Designing a minibinder against Algoriphagus ParE

The target, plasmid stabilization system protein ParE from Algoriphagus: MRIHFTEEAWNSLDKTTDFYLFELDIPAFIVDKIIRELLKKVQLLVENPYLGQKEPFLSHLGKNHRRIFYMNIKIIYRIEEDELYITDFFDSRQNPSKMKS

The starting binder, 93 residues long: DEKKRKVFRKTKKDVLEILKSSKSPKLTVEILLEILDAVSEIFYTNKEVPNSAFIIVIYLDRYIRRQPDMEIKDLIEFVESLDDDDFEELAKQ

In silico complex, binder last:
């Protein structure tokens, strides 16, 4: 199964990790580990694409968006034509209306 | 600054080794994880280097993963072209 990351997913991850680095002063070593663990979760989805639960906030779109968690971050994804689309790395402390699809 | 340059050069070397040993013609999540694992080892072994030097490693990762259509051979050429001046621009966070 091929993985696609949307530009919006990468932008969300970068904004969150910049917030960790520069506003929260989290050491770069820890932020790097968070990124690595998120990618490990994505790799798990390749082998188990239906592991995540349906994402209720995006259910109105009818595209069967799913999510899994790492810490406070939702990995938002969907499956289309046997391909995995990662659409957001969403910090769950944010307003759900900012979630990318 | 010389400590920051040492981190950059080590990171560049490790990234190039991973890319050159890759069996895939394109960037994959497995290759990204190998890069991040090598980067983690640099953090673990370089306690004297300031945190700001390791920010460059995160930004290099950001650049690499945004190249989904680039073949690995072209990505190798890109990474090889990075010098100490390019590092200085990345480190200006």
């Amino acid at each position: 199964m091929r993985i696609h990351f949307t530009e919006e997913a990468w932008n969300s991850l970068d904004k969150t990790t910049d917030f960790y680095l520069f506003e929260l002063d989290i050491p770069a070593f820890i932020v790097d580990k968070i990124i690595r663990e998120l990618l490990k979760k994505v790799q798990l989805l390749v082998e188990n694409p239906y592991l995540g639960q349906k994402e209720p906030f995006l259910s109105h779109l009818g595209k069967n968006h799913r999510r899994i968690f790492y810490m406070n971050i939702k990995i938002i994804y969907r499956i289309e034509e046997d391909e995995l689309y990662i659409t957001d790395f969403f910090d769950s402390r944010q307003n759900p209306s900012k979630m990318k699809s | 600054d010389e400590k920051k340059r040492k981190v950059f050069r080590k990171t560049k070397k490790d990234v190039l080794e991973i890319l050159k040993s890759s069996k895939s013609p394109k960037l994959t999540v497995e290759i990204l994880l190998e890069i991040l694992d090598a980067v983690s080892e640099i953090f673990y072994t370089n306690k004297e280097v300031p945190n700001s030097a390791f920010i460059i490693v995160i930004y290099l990762d950001r650049y690499i993963r945004r190249q989904p259509d680039m073949e690995i051979k072209d990505l190798i050429e890109f990474v090889e072209s990075l010098d100490d001046d390019d590092f200085e621009e990345l480190a200006k966070q």

The site runs along two target helices, the loop between them and the opening strand. It includes hydrophobic residues such as I3, F5, F22, F29 and L39, and charged ones such as E7, D14, D18 and R36. The binder meets it mainly with its second and third helices. Every structure and outcome here is computed, and none is measured. Each step alters the working design, meaning the best one so far.

1. Binder V29, in the second helix, rests against the target's I3, F5 and Q43. Is V29A predicted to bind at least as well as the starting design? No, it falls far short. The model finds no reliable placement for the variant, perhaps because alanine is too small to fill this hydrophobic spot.

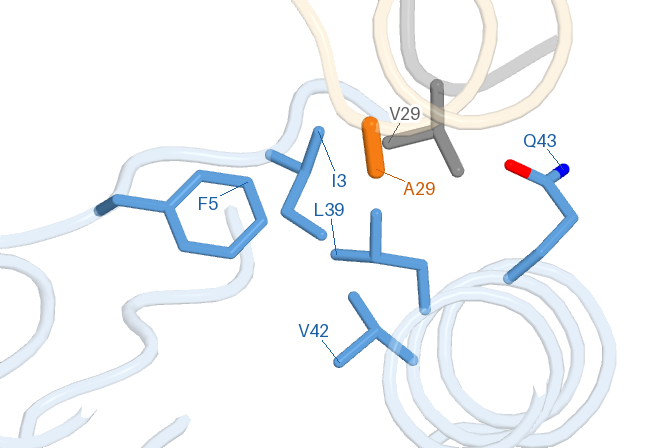
V29A near target I3, F5 and Q43, with the old side chain gray, the new one orange and target residues blue. Each close-up shows one of several predicted models, with close polar atoms joined by dashes; the text counts only contacts that most of the models share.

2. Binder P68, in a loop, has no lasting contact with the target. True or false: P68F is expected to outperform the working design? True, by a wide margin, and it is carried forward. F68 lies against the target's I3 and F5, while binder Q93 leaves target F22. The aromatic ring probably buries hydrophobic strand surface that proline leaves uncovered.

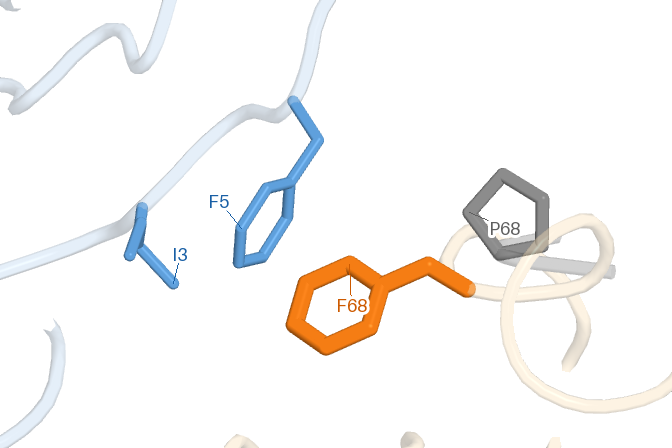
P68F beside target I3 and F5.

3. In the binder's third helix, D61 only grazes target I35, while R62 forms salt bridges with target D14 and D18 and hydrogen bonds to T17 and the D14 backbone. Does D61E+R62E favour predicted binding or disfavour it? It strongly disfavours it, leaving no dependable model of the complex. A negative charge facing the aspartates is the likely cause, though neither replacement is tried alone.

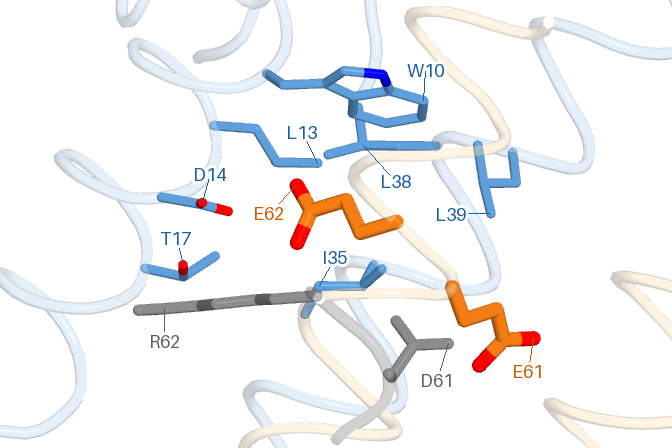
D61E+R62E laid onto the earlier design's pose, near target D14, T17 and I35.

4. Binder L36 touches the target's I35 and R36, and binder Y59 hydrogen bonds to target D18 while leaning on F22. Is L36Q+Y59F a predicted improvement? Yes, and both replacements are kept. Q36 hydrogen bonds to target D32 and stays against R36, and F59 holds on to F22 but loses the bond to D18. Glutamine may suit these charged neighbours better than leucine, but this step cannot divide the credit.

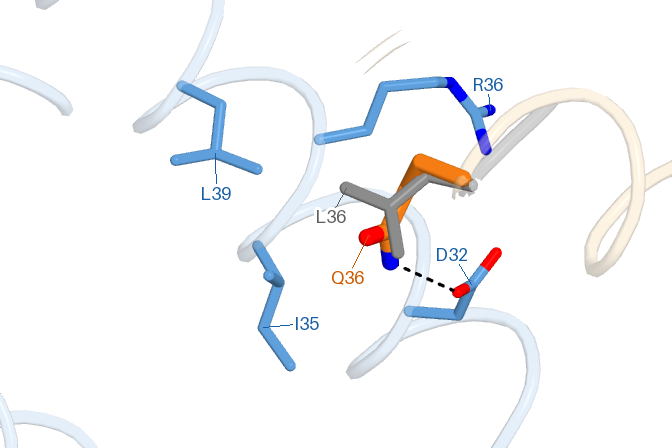
The L36Q replacement among target D32, I35, R36 and L39.

5. Binder F43, in the second helix, sits against target F29 and D32, and binder N51, in the third, hydrogen bonds to the backbone of target A28. What is the computed outcome of F43L+N51R? A reduction in binding, so the pair is dropped. L43 touches target A28 instead, R51 lies against F22 without the backbone bond, and binder I58 loses target A28 and V31. Either replacement could be responsible.

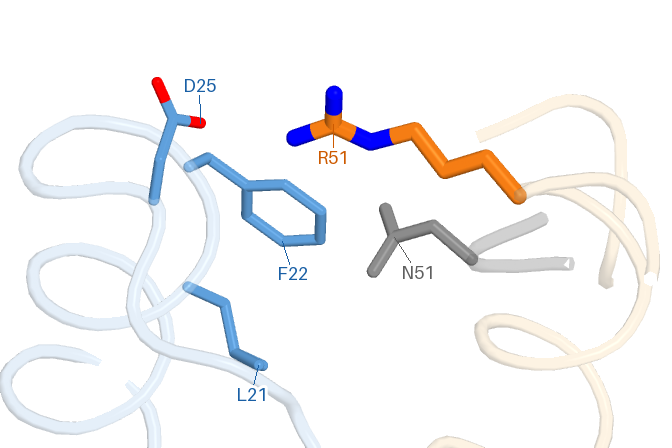
N51R near target L21, F22 and D25, with the old binder laid onto the new pose.

6. Binder R62 pairs with target D14 and D18, and binder R65 pairs with D14 and lies along W10. Is R62Y+R65K likely to hurt the interaction? Yes, it is predicted to hurt badly, and no credible docking emerges. Losing the positive charge at 62 is a plausible reason, although the lysine may contribute.

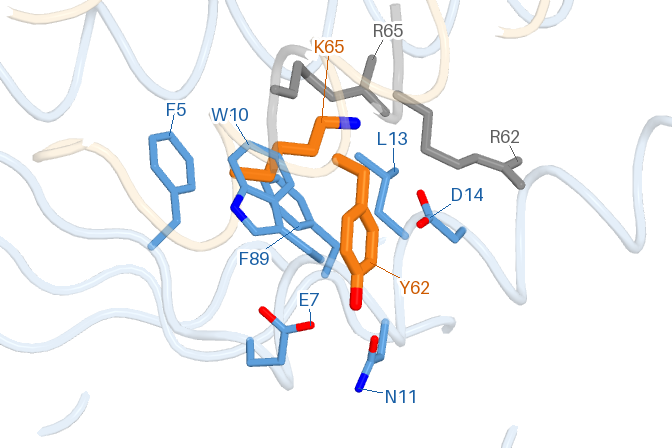
R62Y+R65K laid onto the earlier design's pose, near target E7, W10 and D14.

7. Binder V29 still contacts the target's I3, F5 and Q43. Does V29Y at least match the working design in predicted binding? No, it falls well below, and its position on the target is uncertain. Since alanine also fares badly, this spot may need something close to valine's size.

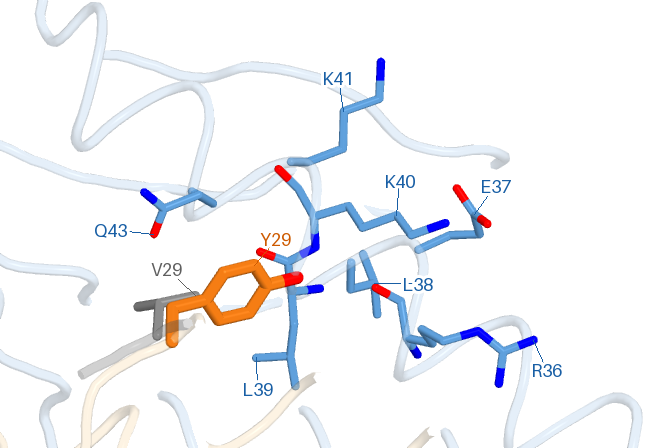
V29Y laid onto the earlier design's pose, near target L39, K40 and Q43.

8. Binder L27, in a loop, makes no consistent contact, whereas L33, in the second helix, rests on target L39 and K40. True or false: L27T+L33G should bind better in the model? False, it does far worse and yields no trustworthy complex. Glycine removes a hydrophobic side chain and tends to weaken helices, which may explain this, but L27T could also matter.

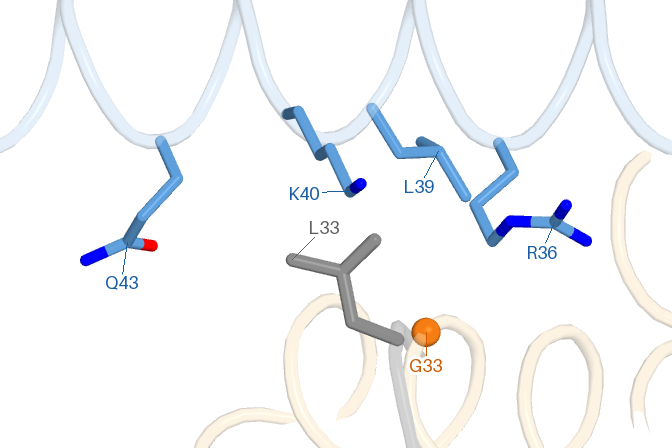
The L33G replacement laid onto the earlier design's pose, near target R36, L39 and K40.

9. Binder Y44 just brushes target R36, and binder N51 bonds to the backbone of target A28. Does Y44E+N51R favour or disfavour computed binding? It favours it, and both join the working design. E44 has no stable contact, while R51 hydrogen bonds to the backbone of target L21 and I26 and rests against D25. Arginine's reach to these carbonyls is a likely benefit, though the pair is tested together. Its different fate in step 5 casts suspicion on F43L.

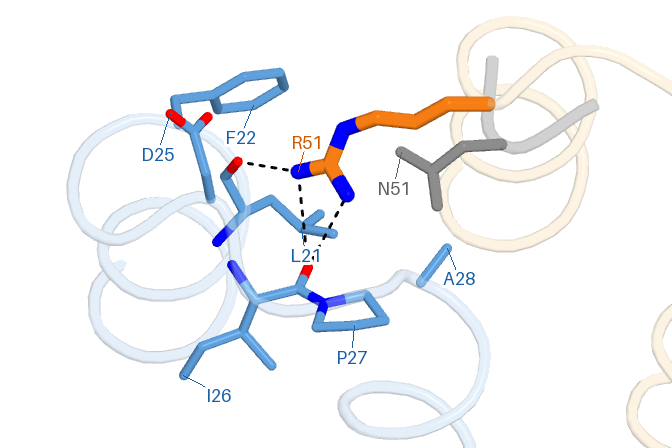
The N51R replacement beside target L21, D25 and I26.

10. Binder V29 now touches target V42 as well as I3, F5 and Q43. Is V29Y a predicted improvement on this updated design? No, it is a large setback. Y29 keeps those neighbours and hydrogen bonds to the backbone of target L39, but binder L32 loses its contact with L39. The bulky ring may push the helix out of its close fit.

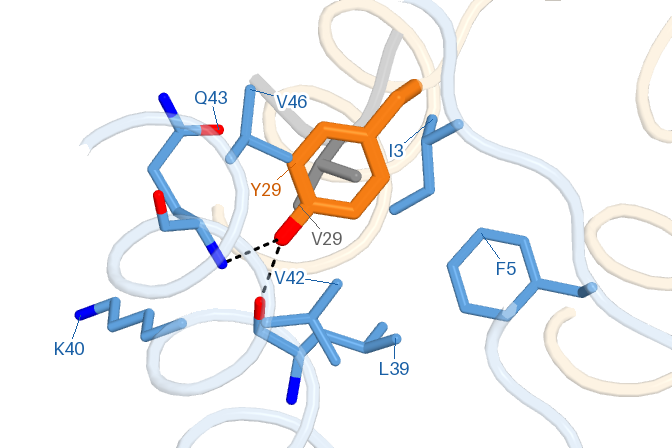
V29Y among target I3, F5, L39, V42 and Q43.

11. Binder F43 covers the target's A28, F29 and D32. What does F43L alone do to predicted binding? It reduces it sharply. L43 touches the same residues, so its own contacts do not explain the loss, although binder V29 loses target V42 and binder I58 loses A28. A broad ring may seat the binder better, which would fit step 5 too.

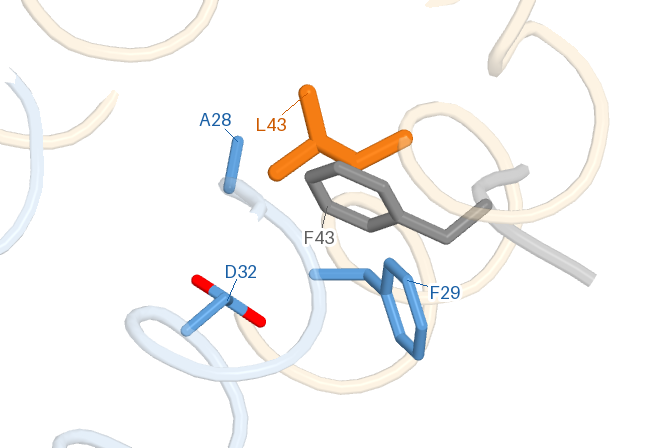
F43L facing target A28, F29 and D32.

12. Binder V29 meets target I3, F5, V42 and Q43, and binder F43 meets target A28, F29 and D32. Could V29Y+F43L be expected to hurt the interaction? Yes, severely. Y29 again bonds to the target's L39 backbone while binder L32 loses L39, and L43 no longer reaches A28. Neither replacement appears to make up for the other.

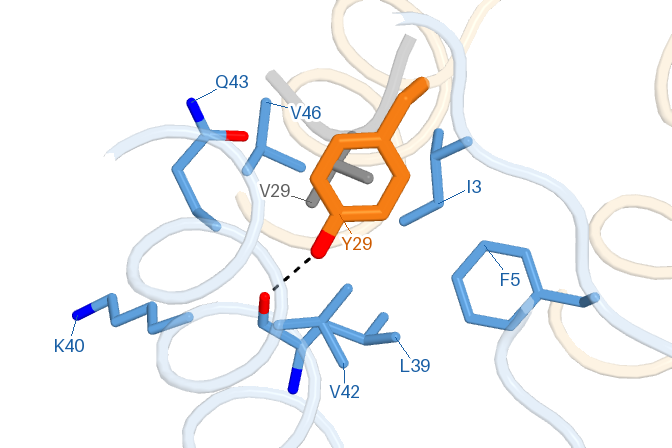
The V29Y replacement near target I3, F5, L39 and V42.

13. Binder F59 leans on target F22. Does the reversal F59Y hold the working design's level of predicted binding? Yes, it roughly matches it, though F59 stays. Y59 keeps F22 and regains the hydrogen bond to target D18, so the hydroxyl seems optional. This points to L36Q as the source of the gain in step 4, although the design has changed since.

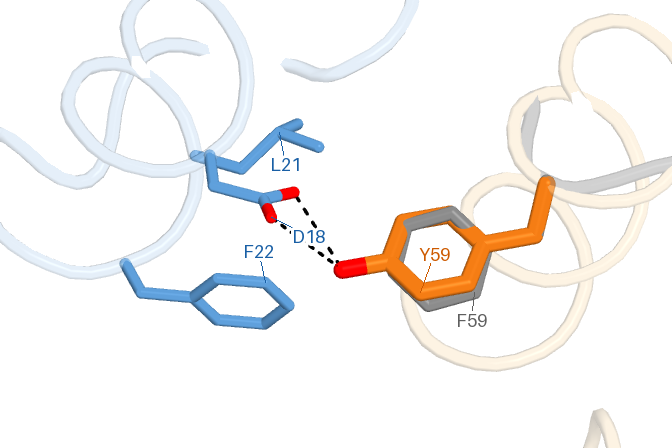
F59Y beside target D18, L21 and F22.

14. Binder V29 sits by the target's I3, F5, V42 and Q43, and binder R62 engages target D14, T17 and D18. True or false: V29Y+R62K is predicted to beat the working design? False, it trails far behind, with no convincing placement. V29Y is very damaging alone, so this says little about lysine at 62.

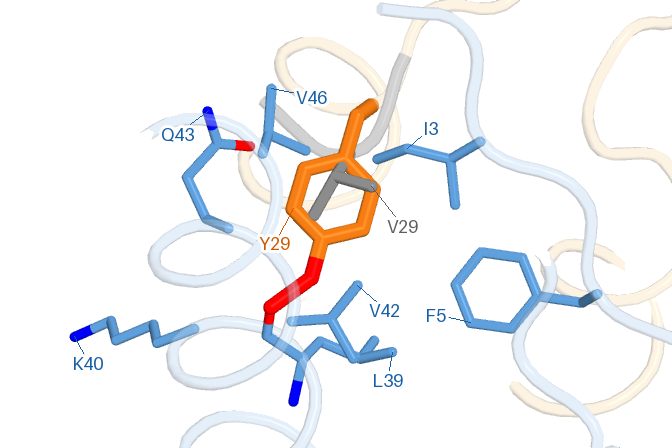
The V29Y replacement near target I3, F5, V42 and Q43.

15. Binder R62 has salt bridges to target D14 and D18 and a hydrogen bond to T17, while binder Y63 has no regular partner. Does R62K+Y63H favour modelled binding or disfavour it? Neither, it seems, and the working design is unchanged. K62 keeps the D18 salt bridge and touches D14 but loses the bond to T17, and H63 stays out of contact. Given steps 3 and 6, positive charge may matter more here than arginine's full set of bonds.

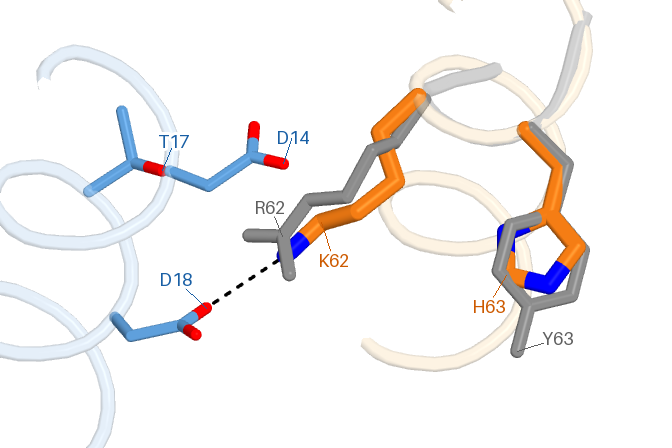
R62K+Y63H near target D14, T17 and D18.

16. Binder I58, in the third helix, nestles among target L21, A28 and V31. Is I58A an improvement in predicted binding? No, it is much worse. A58 makes no lasting contact, and binder F43 loses target F29. Alanine probably leaves a gap where isoleucine buries hydrophobic surface.

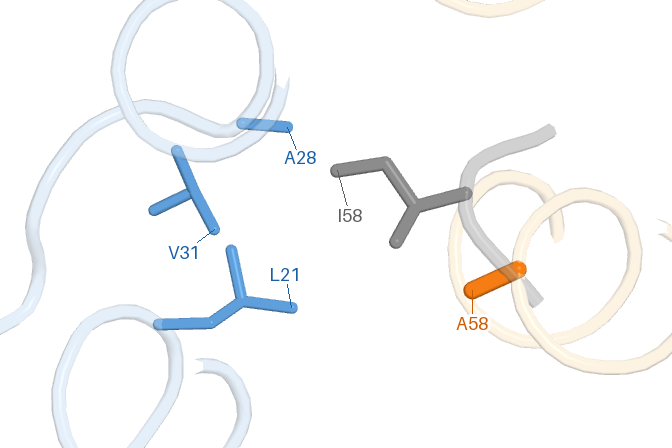
I58A facing target L21, A28 and V31.

17. Binder R51 bonds to the backbone of target L21 and I26 and touches D25. What is the predicted outcome of R51Y? A reduction in binding. Y51 lies against target F22 and makes neither backbone bond. Aromatic contact seems a poor substitute for those bonds, which supports a role for arginine in step 9.

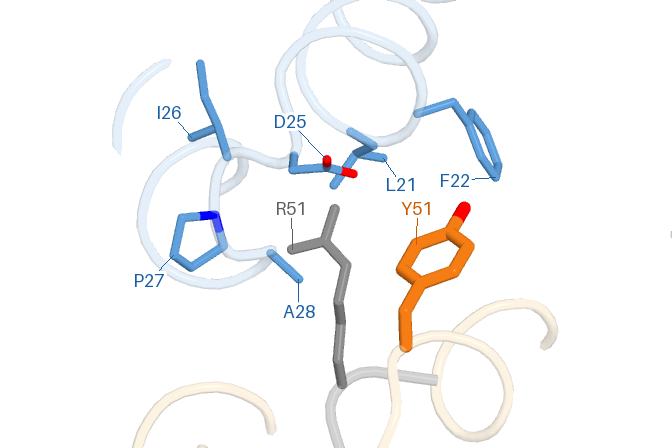
R51Y near target L21, F22, D25 and I26.

18. Binder V29 contacts target I3, F5, V42 and Q43, and binder L33 contacts target L39 and K40. Is V29L+L33Q likely to hurt the interaction? Yes, the predicted loss is large. L29 keeps V42 and Q43 but loses I3 and F5, and Q33 trades leucine's packing for a hydrogen bond to the target's L39 backbone. Both changes thin the hydrophobic contact, so either may be to blame.

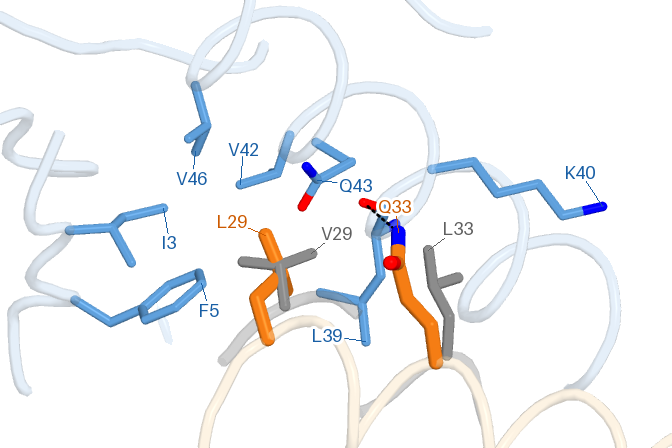
V29L+L33Q near target I3, F5, L39, K40 and V42.

19. Binder L32 rests on target L39, and binder F54 only skims target A28. Is L32N+F54I expected to bind at least as well as the working design? No, it falls far short. I54 settles against A28, but N32 hardly reaches L39, and binder R51 loses its bond to the target's L21 backbone. A polar side chain probably suits L39 poorly, though F54I may share the blame.

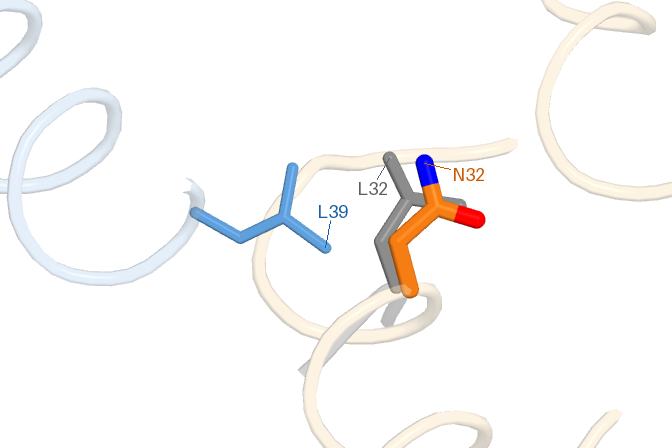
The L32N replacement next to target L39.

The best design overall comes from step 9 and carries L36Q+Y44E+N51R+Y59F+P68F. It is predicted to bind far better than the start, and its interface is modelled with confidence.

Its sequence: DEKKRKVFRKTKKDVLEILKSSKSPKLTVEILLEIQDAVSEIFETNKEVPRSAFIIVIFLDRYIRRQFDMEIKDLIEFVESLDDDDFEELAKQ

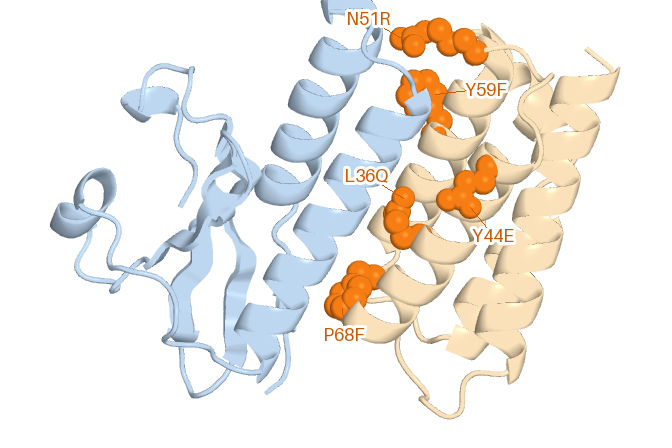
The final complex, with the target pale blue, the binder pale orange and side chains that differ from the start as orange spheres.

What does this target want from a binder? The predictions favour close hydrophobic cover of the target's I3, F5, L39 and V42. That comes from valine at binder position 29, phenylalanine at 68 and leucines at 32 and 33, although the leucines are only changed alongside other residues. Near the target's loop, they favour binder F43 against target A28 and F29, binder I58 against target L21, A28 and V31, and either phenylalanine or tyrosine at 59 against target F22.

Among polar contacts, the predictions favour arginine at binder position 51, reaching the target's backbone, and probably glutamine at 36, beside target D32. The acidic stretch of target E7, D14 and D18 appears to want positive charge, supplied by binder R66 and by arginine or lysine at 62.

The predictions argue against resizing binder V29, shrinking F43 or I58, and putting tyrosine at 51. Less directly, they argue against removing the positive charge at 62 or the hydrophobic side chains at 32 and 33. An added hydrogen bond, as at 29, 33 or 59, does not by itself ensure better predicted binding.